Substitutions in an antibody Fv against a bacterial copper chaperone

A lysine projected from a helix of the target, a copper chaperone from Betaproteobacteria, within a site that also took in a cysteine-bearing loop and strands rich in glutamine and acidic residues. The binder was an antibody Fv, with residues numbered sequentially along each chain. All structures were predicted, and every binding outcome was computed from them rather than measured.

Target sequence: MITLSVEKVKCGGCAANVKQAVLAKDPQAQVQVDVANKQVEIDSRLDGHTLATIVSQAGYPATLQA

Starting Fv: VH: QVQLVQSGAEVKKPGASVKVSCKGSGYTFTRYNMHWVRQAPGQRLEWIGEISPRFGSAKYNQKFKGRVTLTVDISASTAYMELSSLRSEDTAVYYCARLEKNSVYEELDIWGQGTLVTVSS VL: DVVMTQSPLSLPVTPGEPASISCRSSQSLYVPNVGYLLNWYLQKPGQSPQLLIYGASKRASGVPDRFSGSGSGTDFTLKISRVEAEDVGVYYCMQAVDDVYTFGQGTKVEIK

Here is the predicted structure of the unmutated complex.
């Protein structure tokens, strides 16, 4: 379970973009977006650095949380 | 089977508060965000807010100006909506609805049966 | 807030005939690389809303293929190819793009 901080996640459209970016790379991923805390929780075969890169490249600068 | 079961109807006076519960079953409660929507008599559906059960964090429709508090009890698989400073225009059926996880379209796939809250003096 | 406008607000139909419901938004519901965040719900008499169509055109699980959704940008349509008695109720469109989700006024479909 990987948690990313994603400051630009504000709305349903933002959540949709982030989910799509992750699912495009891992269709078996489970993605839960917490708009209130600007966080994205991901269960995936991909590691945290790869996930942060994917989300950042989709236009949502993401930071892996410890 | 997945279902959301809400608490029963309430009658309140103006100025009071109400707390509606929504118990989820048949699925992993913490993996799905919960939304709240209301419908006043003869009116359209109105979105109240959403809560992420894992973090307990909530986002609100600003039209309620801090009168709404969304909470969860993970151990009971139950979400709560509390609305304070009730007015007659808050008379409505209140629904909880589950956000389909991993769908990118933000659809609400399972709805509770609704809770009628009547505010009268 | 994104304003959602449905027409007609009342739609009496004869069983077996087609029905068409329009939904317009005050701004585009398009999300790049995803599609349209426009969802349709049916509220049958005395029931809670149920998901019918998501992503403008995708049928929810268990929804008969006589229901179809289409549209783009700000203009969306729900069609019922042959109305059955069980299809009566109020149909709502909802946008999920904005930070506040909003619904149309509803279209009441009833048998005449």
């Amino acid at each position: 379970m990987i948690t990313l901080s994603v400051e630009k996640v504000k709305c349903g459209g933002c959540a949709a973009n982030v989910k799509q970016a992750v699912l495009a790379k891992d269709p078996q991923a489970q993605v839960q977006v917490d708009v209130a805390n600007k966080q994205v929780e991901i269960d995936s075969r991909l590691d945290g650095h790869t996930l942060a890169t994917i989300v950042s490249q989709a236009g949502y600068p993401a930071t892996l949380q410890a | 089977q997945v279902q959301l079961v809400q608490s029963g109807a309430e009658v309140k006076k103006p100025g009071a508060s109400v707390k509606v519960s929504c118990k989820g079953s048949g699925y992993t409660f913490t993996r799905y965000n919960m939304h709240w929507v209301r419908q006043a008599p003869g009116q359209r559906l109105e979105w109240i807010g959403e809560i992420s059960p894992r973090f307990g964090s909530a986002k609100y429709n600003q039209k309620f100006k801090g009168r709404v508090t969304l909470t969860v009890d993970i151990s009971a698989s139950t979400a709560y909506m509390e609305l304070s400073s009730l007015r007659s225009e808050d008379t409505a059926v209140y629904y909880c609805a589950r956000l389909e996880k991993n769908s990118v379209y933000e659809e609400l796939d399972i709805w509770g049966q609704g809770t009628l809250v009547t505010v009268s003096s | 807030d994104v304003v959602m406008t449905q027409s007609p607000l009342s739609l009496p139909v004869t069983p077996g005939e087609p029905a068409s419901i329009s939904c317009r938004s005050s701004q585009s519901l398009y999300v790049p690389n995803v599609g349209y965040l426009l969802n349709w719900y049916l509220q049958k008499p005395g029931q809670s809303p149920q998901l019918l169509i998501y992503g403008a055109s995708k049928r929810a699980s268990g929804v008969p293929d006589r229901f179809s959704g289409s549209g783009s940008g700000t203009d969306f349509t729900l069609k019922i190819s042959r109305v059955e008695a069980e299809d009566v109720g109020v149909y709502y469109c909802m946008q999920a793009v904005d930070d506040v989700y909003t619904f149309g006024q509803g279209t009441k479909v009833e048998i005449k």

That lysine, target K19, formed a salt bridge with heavy E106. The first two heavy loops faced the strands, while the light chain met the helix and the preceding loop. Each variant was built on and compared with the baseline, the best design up to that point.

The first substitution, heavy K101->T, replaced a CDR-H3 lysine that lay against target Q30 and hydrogen-bonded to it. With threonine, predicted binding came out stronger, and the variant became the baseline. Both contacts remained, and the backbone gained a hydrogen bond to target K19. A shorter, uncharged residue probably sat more easily near that lysine.

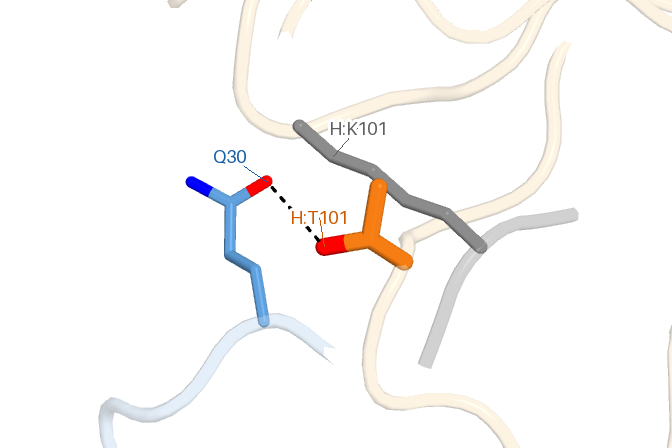
Heavy K101->T beside target Q30, with the old side chain gray, the new one orange and target residues blue. Throughout, dashed lines are the polar contacts of just the one model drawn; the description keeps to bonds found in a majority of the models.

Heavy N33->S and S52->D altered a CDR-H1 asparagine hydrogen-bonded to target Q32 and a CDR-H2 serine that grazed it. Adding the pair was expected to weaken binding, and it was dropped. Heavy S33 made no steady contact, and D52 remained marginal. The lost bond or a new negative charge near acidic strands could have been responsible.

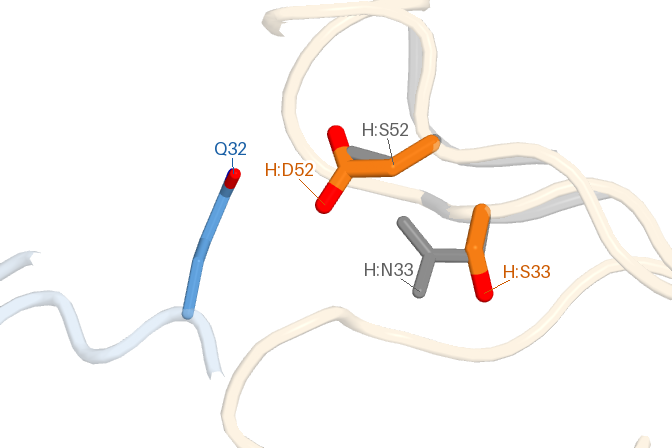
Heavy N33->S and S52->D near target Q32, with the old binder laid onto the new pose.

Heavy R54->F and F55->R exchanged neighbours in CDR-H2. The arginine had touched target M1 and Q30 and paired with D43, while the phenylalanine had covered target M1, Q30, Q32 and E41 through D43. Predicted affinity was about level, so the baseline stood. In a shifted pose, heavy F54 lay against target Q32 and E41, and heavy R55 bonded to target Q39 and formed a salt bridge with E41. The strands apparently accepted a ring and a positive charge in either order.

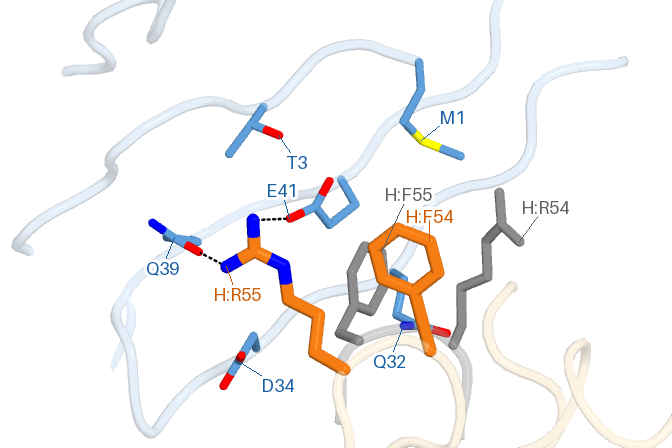
Heavy R54->F and F55->R near target Q32, Q39 and E41, with the old binder laid onto the new pose.

Heavy R54->L replaced the same arginine, while light V31->L enlarged a CDR-L1 residue resting on target G13. Placed in the baseline, they shifted modelled binding unfavorably and were set aside. Both leucines kept their predecessors' neighbours, but the salt bridge to target D43 disappeared. That loss was a plausible cause, although the light substitution may have contributed.

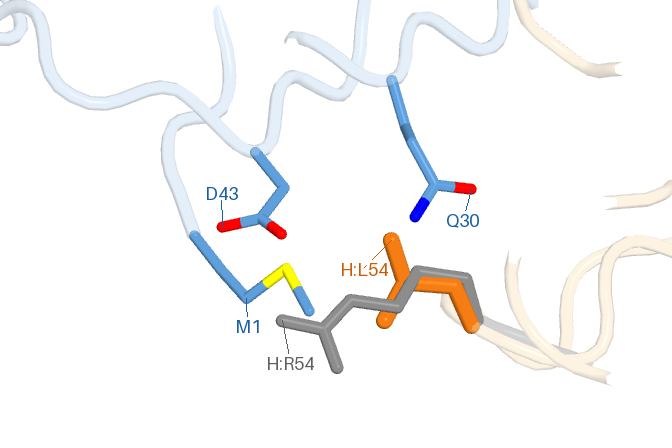
Heavy R54->L beside target M1, Q30 and D43.

Heavy T101->Q changed the threonine that bonded to target Q30 and, through its backbone, to K19. With glutamine, computed binding came out about equal, and threonine was retained. The longer side chain traded the Q30 hydrogen bond for bonds to target Q32 and the V31 backbone. Either neutral polar residue seemed to suit this position, with no evident gain from extra bonds.

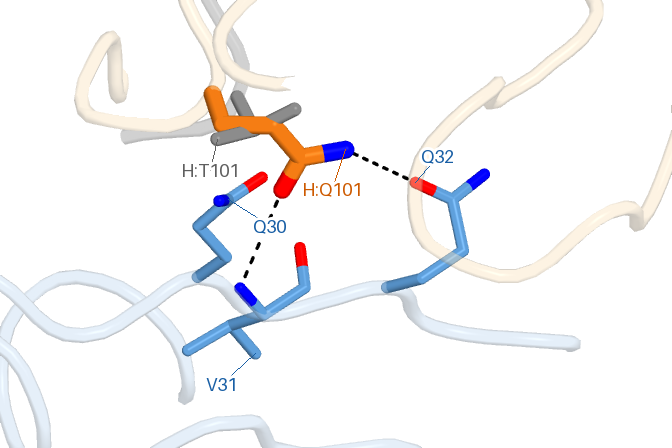
Heavy T101->Q beside target Q30, V31 and Q32.

Heavy E100->N replaced a CDR-H3 residue without steady target contact, and light D99->E lengthened a CDR-L3 residue touching target V35. Adding both was predicted to tighten binding, and they were carried forward. The pose shifted: light E99 lay against target K10 and C11, and heavy N100 brushed target K19. Heavy T30, R31 and N33 gained hydrogen bonds to target Q32, Q30 and the V33 backbone, respectively. The benefit may have come from this broad reseating, and neither substitution could be credited alone.

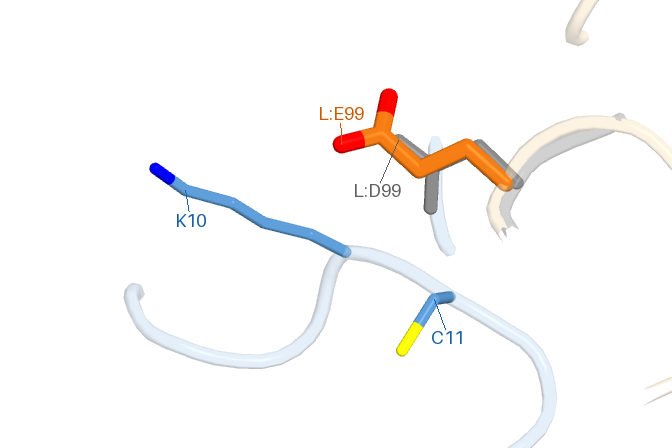
Light D99->E beside target K10 and C11, with the old binder laid onto the new pose.

Heavy T30->N and S57->K changed a threonine whose backbone bonded to target Q32 and a serine that bonded to target D34 and touched N37. Predicted affinity hardly moved, and neither was kept. The backbone bond survived, needing no particular side chain. Heavy K57 lay along target A36 and N37, perhaps offsetting the lost D34 bond.

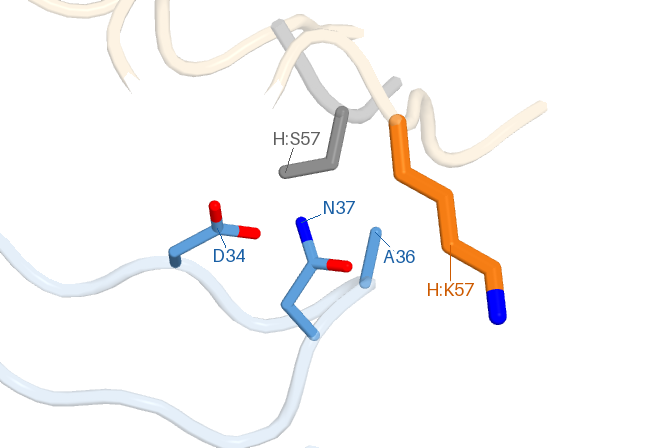
Heavy S57->K beside target D34, A36 and N37.

Heavy E50->I and E106->T removed two glutamates, the first skimming target V35 and the second resting on target G12 while pairing with K19. In the baseline, they moved computed binding in the weaker direction and were discarded. Heavy I50 had no steady contact, and T106 only grazed target G12. Loss of the K19 salt bridge was the likeliest explanation, though it was not tested separately.

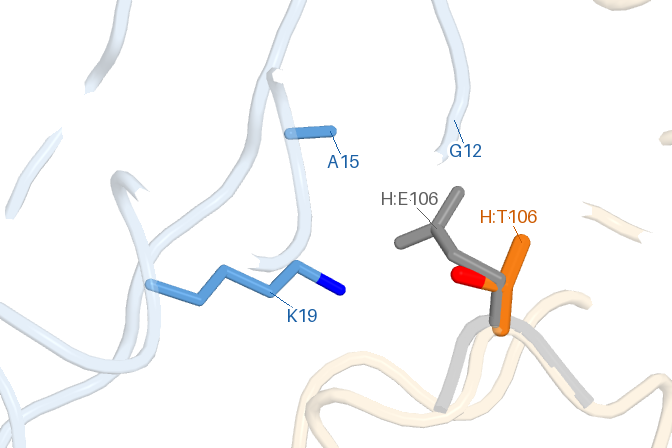
Heavy E106->T beside target G12, A15 and K19.

Heavy E50->Q and S103->G altered the glutamate near target V35 and a CDR-H3 serine whose backbone bonded to target K19. With these, predicted binding came out stronger, giving a new baseline. Both positions kept their contacts, while heavy F55 and V104 eased away from target E41 and Q20, respectively. The contacts did not explain the gain; removing a charge or freeing the loop backbone may have helped.

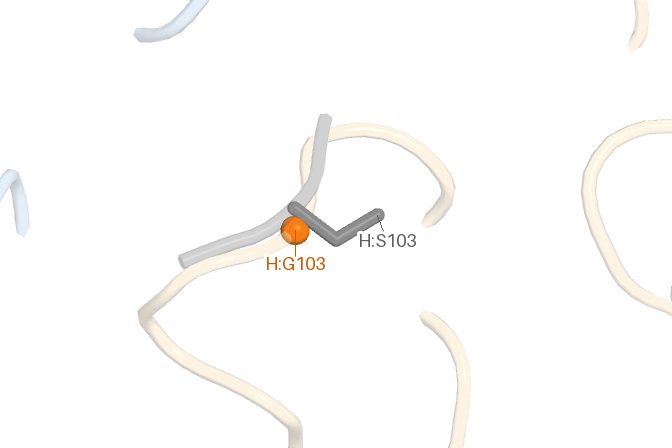
Heavy S103->G, with no target residue close enough to be drawn.

Heavy F55->L replaced a ring that by then only skirted target D34, N37, Q39 and E41. Adding leucine was expected to make little difference to binding, and phenylalanine stayed. Leucine brushed the same residues except E41, suggesting that the ring contributed little in this pose.

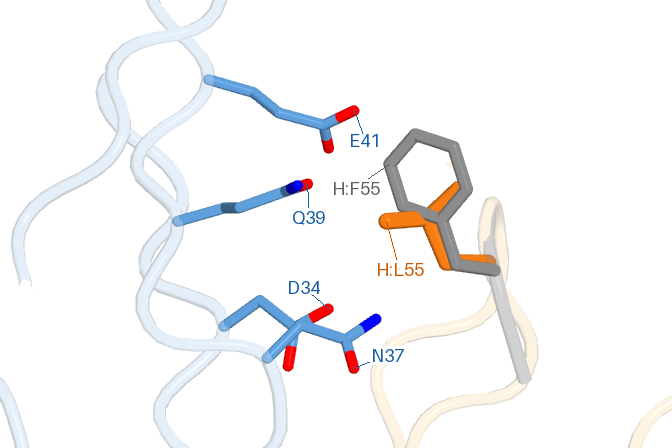
Heavy F55->L near target D34, N37, Q39 and E41.

Heavy F55->T changed that ring again, alongside light V34->F at a CDR-L1 valine seated against target A16 and Q20. Predicted affinity fell sharply, and the baseline was unchanged. Light F34 kept both helix contacts. Heavy T55 bonded to target D34, while heavy S57 lost its hold on target D34 and N37. Competition for D34, excess bulk against the helix, or both might have explained the fall.

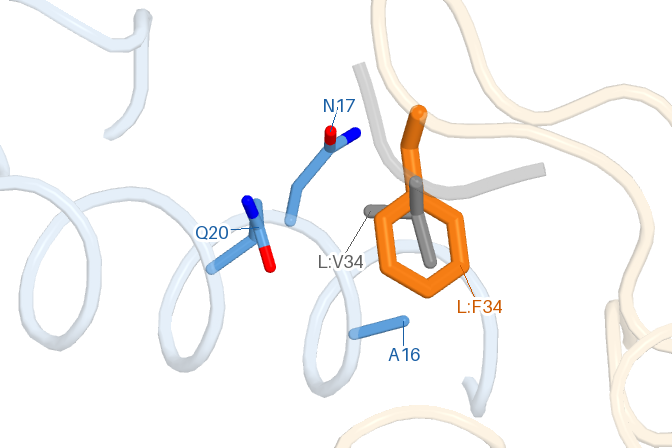
Light V34->F beside target A16, N17 and Q20.

Heavy S57->D and E106->K replaced the serine bonded to target D34 and the glutamate paired with target K19. Placed in the baseline, they shifted predicted binding very unfavorably and were rejected. The complex could not be modelled reliably, leaving the new contacts unknown. Repulsion was a reasonable inference, since each substitution would have put like charges together in the earlier pose.

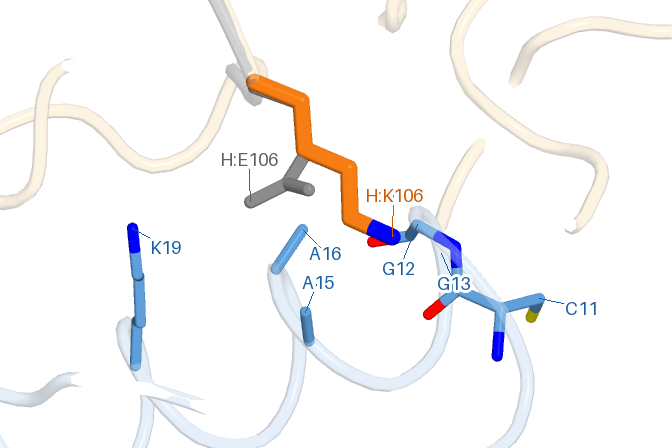
Heavy E106->K near target G12, A15, A16 and K19, with the variant laid onto the earlier design's pose.

Heavy S57->T and N102->S changed the hydrogen-bond partners of target D34 and Q30, respectively. With this pair, modelled binding came out weaker, and the baseline held. Both bonds persisted, and heavy F55 and T101 gained strand contacts, but heavy G103 lost its backbone bond to target K19. A small rearrangement of CDR-H3 may have cost more than the new contacts returned.

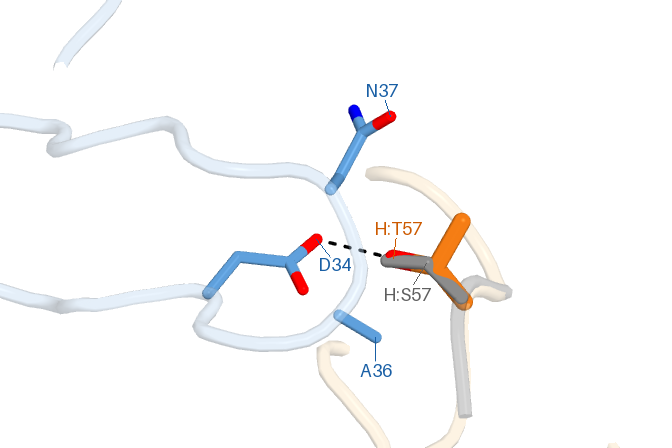
Heavy S57->T beside target D34, A36 and N37.

Light V34->E, made alone, replaced the valine against target A16 and Q20. Adding glutamate was predicted to make binding much weaker, so valine remained. The new side chain touched Q20 but no longer A16, and heavy N102 lost its bond to target Q30. The methyl group of target A16 probably favored a compact nonpolar partner over a charge that is costly to withdraw from water.

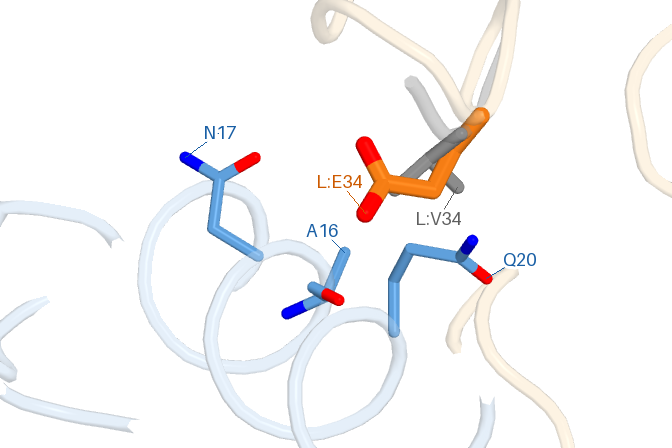
Light V34->E beside target A16, N17 and Q20.

Heavy R31->N replaced an arginine that bonded to target Q30 and formed a salt bridge with D43, while light L37->Y replaced a leucine resting on target A16. Computed affinity dropped steeply, and neither was adopted. Heavy N31 kept only the Q30 bond, and light Y37 scarcely reached A16. The pose shifted, and heavy N33 lost its bonds to target Q32 and V33. Either the missing charge or the larger ring could have unseated the interface.

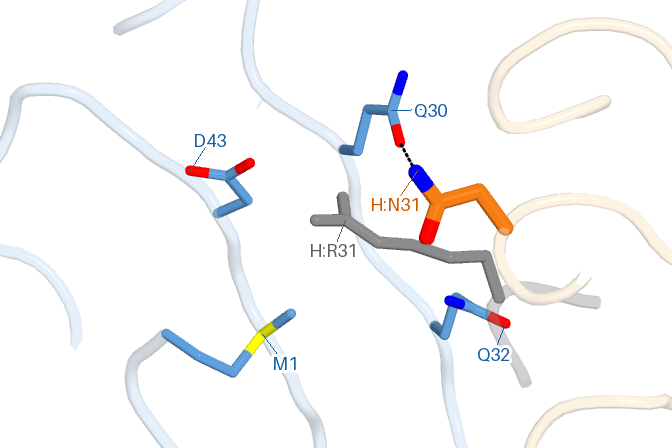
Heavy R31->N near target M1, Q30, Q32 and D43.

The best design overall carried heavy E50->Q, E100->N, K101->T and S103->G with light D99->E. Its interface was modelled with confidence, and its predicted binding was far stronger than that of the starting Fv.

Final Fv: VH: QVQLVQSGAEVKKPGASVKVSCKGSGYTFTRYNMHWVRQAPGQRLEWIGQISPRFGSAKYNQKFKGRVTLTVDISASTAYMELSSLRSEDTAVYYCARLNTNGVYEELDIWGQGTLVTVSS VL: DVVMTQSPLSLPVTPGEPASISCRSSQSLYVPNVGYLLNWYLQKPGQSPQLLIYGASKRASGVPDRFSGSGSGTDFTLKISRVEAEDVGVYYCMQAVDEVYTFGQGTKVEIK

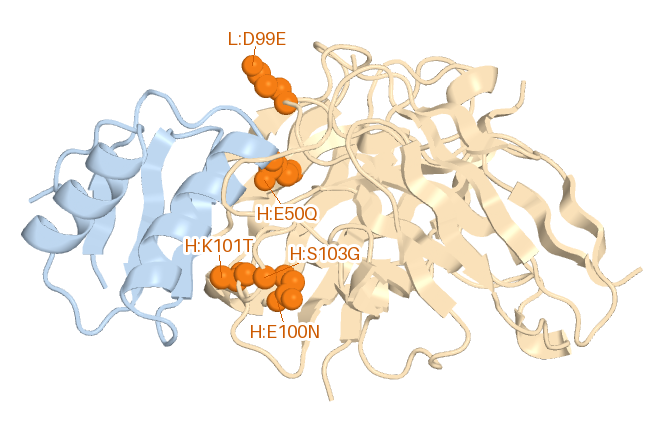
The whole final complex, with the target pale blue, the binder pale orange and side chains that differ from the start as orange spheres.

Taken together, the predictions favored a binder that held helix, loop and strands at once. Around target K19, they favored an acid at heavy 106, a backbone bond from heavy 103 and a neutral polar residue at heavy 101. Target A16 was best met by aliphatic side chains, valine at light 34 and leucine at light 37. Light E99 lay against target K10 and C11, and the neighbouring light backbone bonded to target G12 and G13. Along the strands, the favored design set heavy R31 and R54 against target D43 and E41, and heavy N33, S57 and N102 against target Q32, D34 and Q30, respectively. It also carried amides at heavy 50 and 100, while heavy 55 tolerated leucine.

The predictions most directly disfavored an acid at light 34. On the less certain evidence of paired substitutions, they also disfavored aromatic bulk against the helix, like charges facing target K19 or D34, and the removal of salt bridges without replacement.